# Reviewing an antibody interface on a Eubacteriales phage protein

The surface covered by this antibody Fv lay on a phage protein from Eubacteriales. It comprised short helices and neighboring loops, with lysines and arginines set among exposed aromatic side chains.

Target sequence: MADNCIVCGKSLSISQYSGDGKYKSCPSCSQNNGKEHVYYEYPEHFGTTQKRASAKRPEGPQSHCESCRFDRGTYPKETLCREINK

Starting Fv: VH: QVQLVQSGAEVKKPGSSVKVSCKASGGSLNRQGIGWVRQAPGQGLEWVGSVIAIFGQTNYARKFQGRVTITADKSSNIAYMELTSLRFEDTAVYYCARGTIYSSDSSGVFVVGHFDVWGQGTTVTVSS VL: QSALTQPPSASGSPGQSVTISCTGTYNDDEDLDYVSWYQQHAGKVPKLMIFEVDKRASGVPDRFSGSKSGNTASLTVSGLQAEDEADYYCSSGNDDTGLVVFGGGTKLTVL

Nothing was measured, and all structures and outcomes here were computed by prediction. Antibody residues are labeled heavy or light and numbered sequentially along each chain; all others belong to the target.

## The CDR3 loops at target K51, R52 and H64

The first round made the substitution light N94→F, where the asparagine had only grazed target K51. It was computed to be unfavorable and was dropped. The variant could not be placed reliably, though a bulky ring may have suited this polar edge poorly.

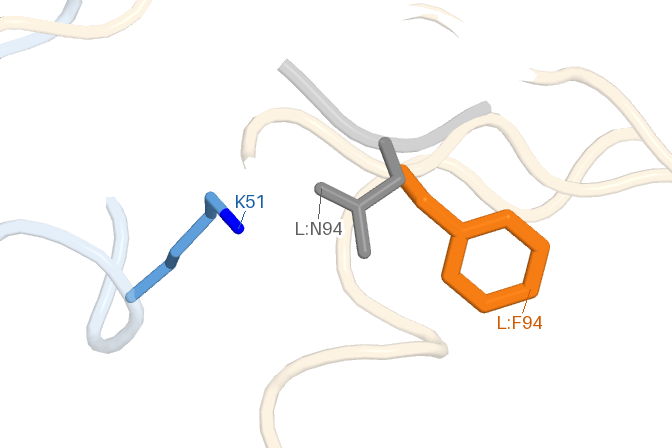
Light N94→F is overlaid on the earlier pose near target K51, with the old side chain gray, the new one orange and the target blue. These views use one predicted model apiece and draw its polar contacts as dashes; the text goes by what most predictions agree on, which may be fewer bonds.

Light D95→S replaced an aspartate that formed salt bridges with target K51 and R52. The prediction was unfavorable, and the starting design remained the current lead. No dependable pose emerged, but serine probably could not replace a negative charge against this basic loop.

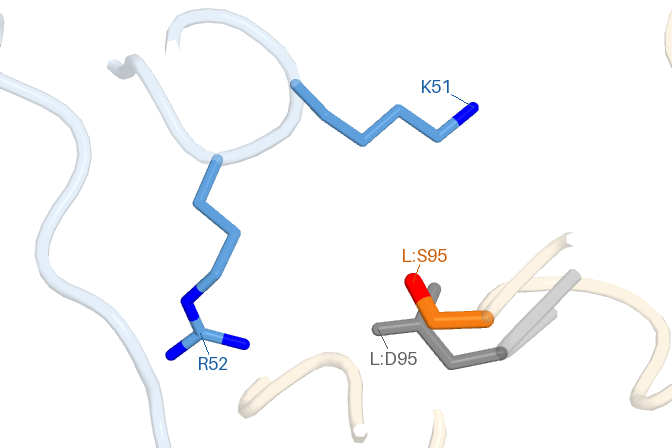
Light D95→S is shown with target K51 and R52.

Heavy F110→W enlarged a ring that rested against target H64. This was computed to be unfavorable and was set aside. The new contacts were uncertain; the indole may have been too large for the space.

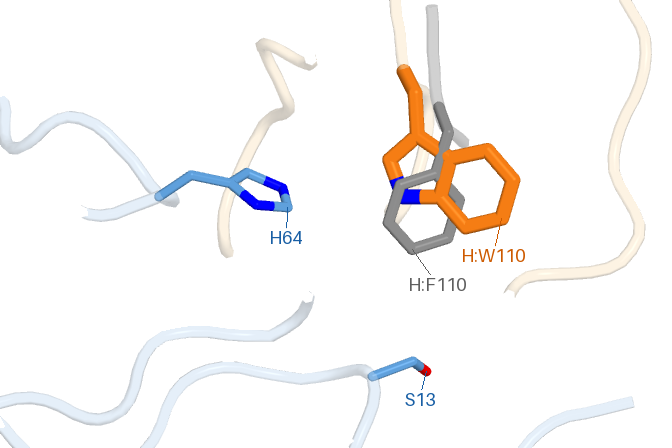
Heavy F110→W appears beside target S13 and H64.

## The CDR1 loops and the rim of CDR-L3

The next round combined heavy Q32→R with light Y34→F. The glutamine had lain against target R72, and the tyrosine had hydrogen-bonded to target R52. Computed to be favorable, the pair became the current lead.

Heavy R32 hydrogen-bonded to the backbone of target C68 and F70, while light F34 leaned on K51. Heavy R98 exchanged a repulsive approach to target R72 for a salt bridge with D71, and heavy I101 met H64, although heavy T100 and S103 lost hydrogen bonds. Arginine plausibly suited the exposed carbonyls at the end of the target helix.

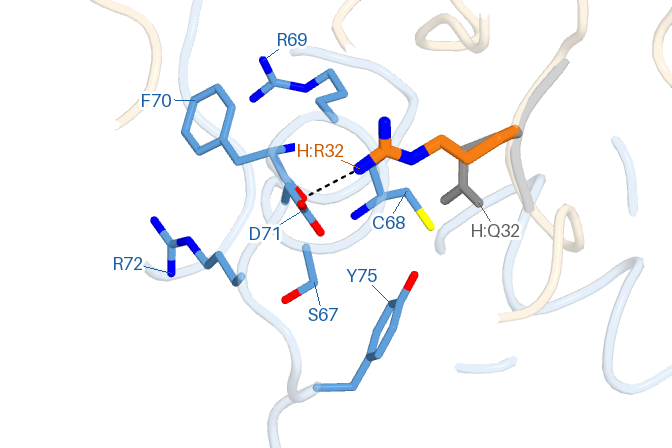
Heavy Q32→R is shown with target S67 through R72 and Y75.

Heavy R31→I and heavy R32→H came together. The first arginine had lain across target S28, C29, N32, C68 and Y75, and the second had held the backbone of C68 and F70. The computed effect was strongly unfavorable, so both arginines stayed. No trustworthy pose resulted. Shorter side chains probably could not span these contacts, but neither substitution could be blamed alone.

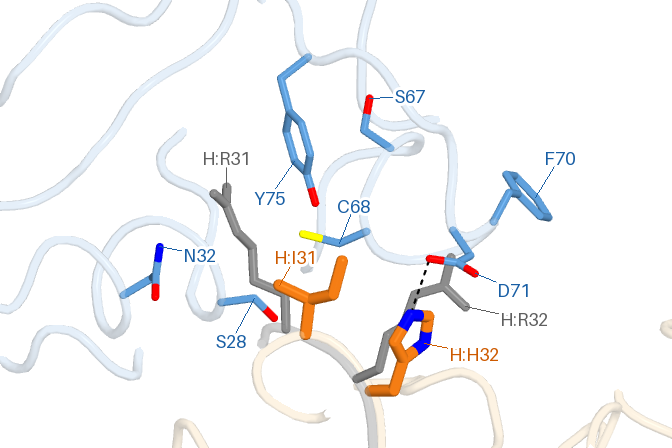
Heavy R31→I and R32→H appear among target S28, N32, C68, F70 and Y75.

Light F34→Y restored the hydroxyl to a ring that touched target K51. The prediction was essentially neutral, and the current lead kept phenylalanine. Tyrosine only brushed target T49, K51, R52 and Q62, while light N94 gained a hydrogen bond to K51. This reversal pointed to heavy Q32→R as the source of the earlier gain.

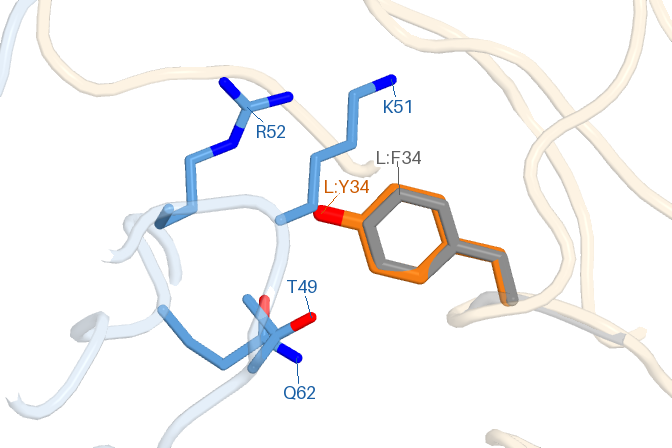
Light F34→Y is shown with target T49, K51, R52 and Q62.

Light N94→D put a charge where asparagine skimmed target K51. It made little computed difference and was not retained. Aspartate made equally faint contact, suggesting that the site tolerated a small polar residue but was poorly placed for a salt bridge.

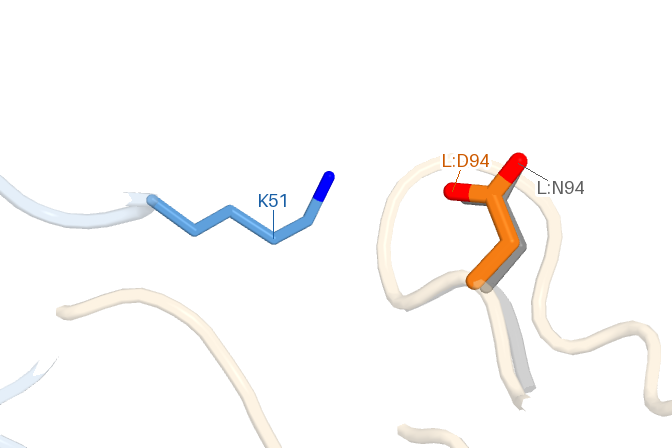
Light N94→D appears near target K51.

## The CDR2 and CDR3 loops across the target face

Heavy I101→L accompanied heavy S103→N. The isoleucine had rested on target H64; the serine had hydrogen-bonded to H64 and, through its backbone, to R52 and S63. Together they were computed to be unfavorable and were discarded. Without a reliable pose, a tight fit around H64 was only a possible explanation.

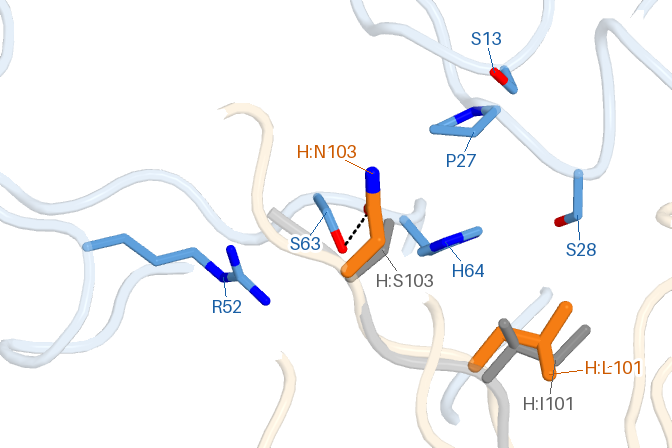
Heavy I101→L and S103→N are shown with target residues including R52, S63 and H64.

Another round paired heavy F55→S with light D95→W. The phenylalanine had covered target S13, P27, S28 and Q31, and the aspartate had paired with K51 and R52. An unfavorable prediction left the current lead unchanged. The geometry was unresolved, and lost packing, lost charge or added bulk could each have contributed.

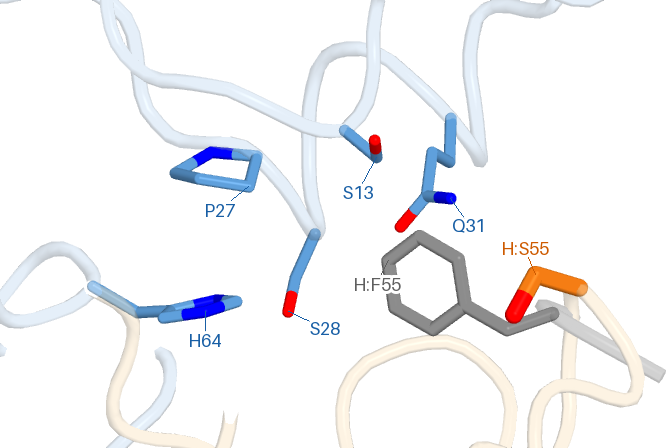
Heavy F55→S appears with target S13, P27, S28, Q31 and H64.

Light E52→I replaced the CDR-L2 glutamate that formed a salt bridge with target R69. It was computed to be strongly unfavorable and was dropped. The complex could not be modelled with confidence, but isoleucine likely left the arginine without its neutralizing partner.

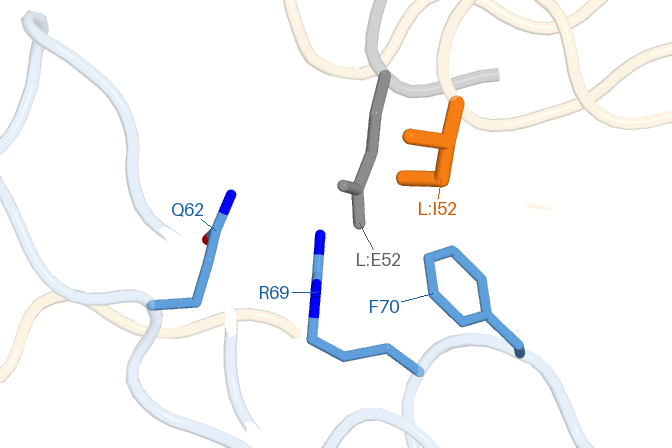
Light E52→I is shown with target Q62, R69 and F70.

## The target helix and loop from S67 to R72

Heavy R32→H returned, now with heavy F110→R. The arginine had bonded to the backbone of target C68 and F70, and the phenylalanine had touched S13 and H64. The computed outcome was unfavorable, and neither was kept. No clear pose was obtained. Histidine's shorter reach or the loss of the phenyl ring may have mattered, consistent with earlier rounds.

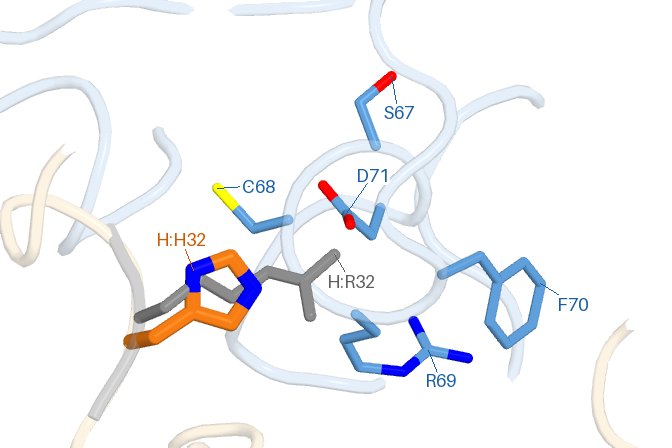
Heavy R32→H appears beside target S67 through D71.

Heavy T100→S removed a methyl group from a CDR-H3 residue that sat against target R69 and hydrogen-bonded to its backbone. This was computed to be favorable and entered the current lead. Serine preserved those contacts. Elsewhere, heavy R32 gained a salt bridge with target D71, heavy F55 reached H64, and light D33 hydrogen-bonded to T49. The smaller residue may have let the surrounding loops settle closer.

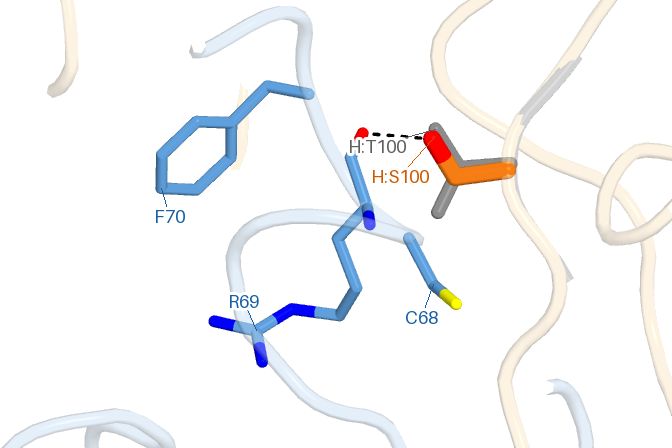
Heavy T100→S is shown with target C68, R69 and F70.

Heavy D116→R reversed a charge at the base of CDR-H3. The aspartate had originally paired with target R72, but in the current lead it sat near the similarly charged D71. The prediction was strongly favorable, and the substitution was carried forward.

The new arginine hydrogen-bonded to the backbone of target R69, a contact heavy H114 gave up, and lay against F70 and D71. Heavy R32 traded its bond to the C68 backbone for bonds to Y75 and the R72 backbone, while heavy F55 left H64. Relief of repulsion and a longer reach to the helix end probably both helped.

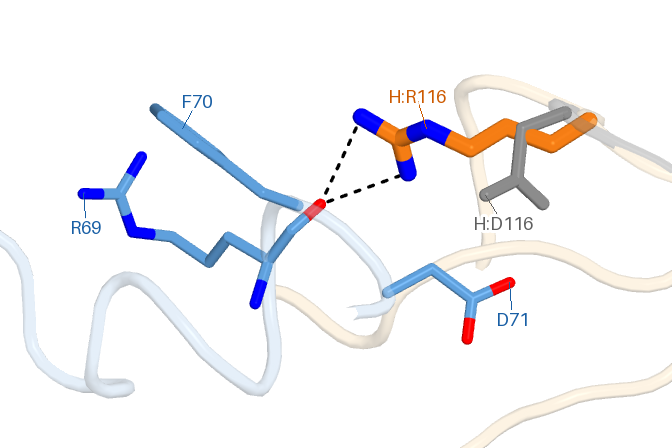
Heavy D116→R appears with target R69, F70 and D71.

Light F51→V shrank a framework residue that rested on target F70. Computed to be unfavorable, it was not adopted. Valine still touched F70, as light E52 now did. However, heavy R116 left F70 and the R69 backbone for a salt bridge with D71, and light D96 lost its pairing with K51. The larger ring may have kept this patch aligned.

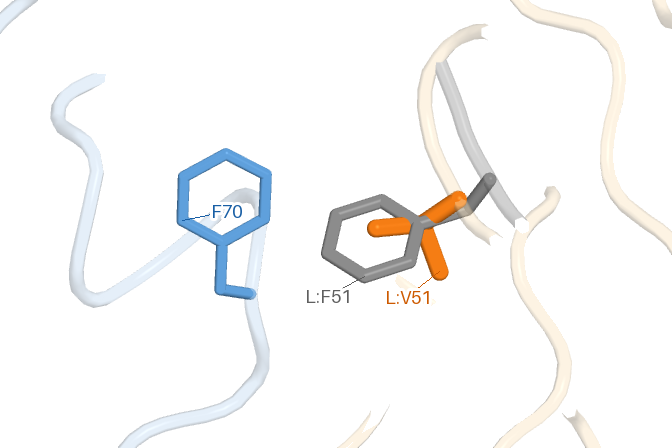
Light F51→V is shown against target F70.

## Target F70 and the loops around R52

Light K55→I was tried with light N94→I. The lysine had lain against target F70, and the asparagine had lightly touched K51. The combination was computed to be strongly unfavorable, so the current lead stood. Light I55 kept contact with F70, light I94 made no lasting contact, and light D31 lost its salt bridge with K51. Heavy-chain contacts also shifted around target S63 and C68. Lost polarity may have hurt, but the substitutions' effects could not be separated.

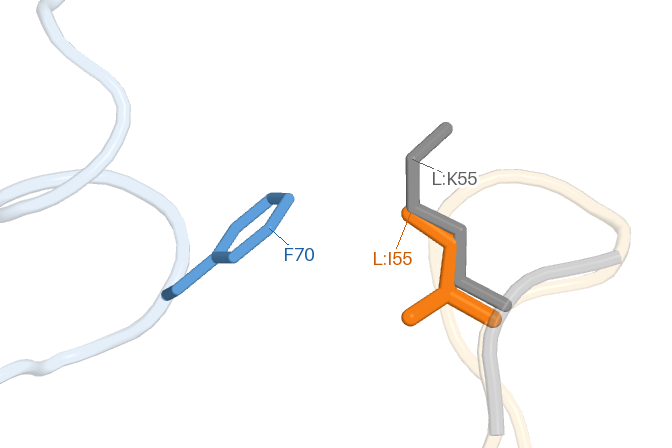
Light K55→I appears beside target F70.

Heavy S103→R lengthened the residue that hydrogen-bonded to target H64 and, through its backbone, to R52 and S63. The prediction was unfavorable, and serine stayed. Arginine reached the backbone of target S13 and kept the R52 bond, but lost those to S63 and H64. Heavy F110 also came away from H64. As with the earlier asparagine variant, a larger side chain may have crowded this site.

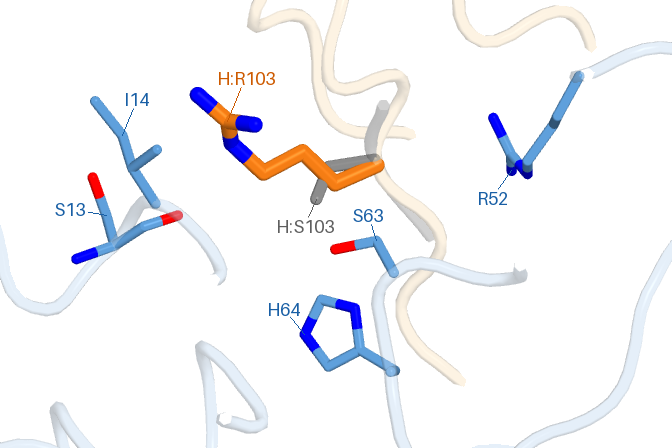
Heavy S103→R is shown with target S13, I14, R52, S63 and H64.

## The whole interface

The best design carried heavy Q32→R, T100→S and D116→R, plus light Y34→F. It was computed to be far more favorable than the start, with a confidently predicted interface.

Final Fv: VH: QVQLVQSGAEVKKPGSSVKVSCKASGGSLNRRGIGWVRQAPGQGLEWVGSVIAIFGQTNYARKFQGRVTITADKSSNIAYMELTSLRFEDTAVYYCARGSIYSSDSSGVFVVGHFRVWGQGTTVTVSS VL: QSALTQPPSASGSPGQSVTISCTGTYNDDEDLDFVSWYQQHAGKVPKLMIFEVDKRASGVPDRFSGSKSGNTASLTVSGLQAEDEADYYCSSGNDDTGLVVFGGGTKLTVL

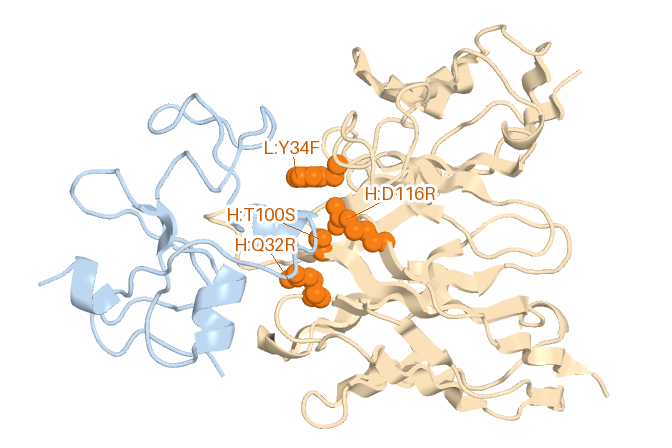
The final complex shows the target in pale blue and the binder in pale orange, with substituted side chains as orange spheres.

Around target C68 to R72, the predictions favored long hydrogen-bond donors, namely arginines at heavy 32 and 116, together with a small serine at heavy 100. Acidic residues were favored at light 52, facing R69, and light 95, facing the K51 and R52 loop. Phenylalanine was preferred at light 51 against F70 and at heavy 110 against H64, while light 34 accepted phenylalanine or tyrosine. Heavy R31 and F55 covered the helix around target S28, although neither was changed alone.

The predictions argued against an acid at heavy 116 near target D71, larger side chains at heavy 103 or 110, bulky hydrophobic residues at light 94, and removing the charge from light E52 or D95.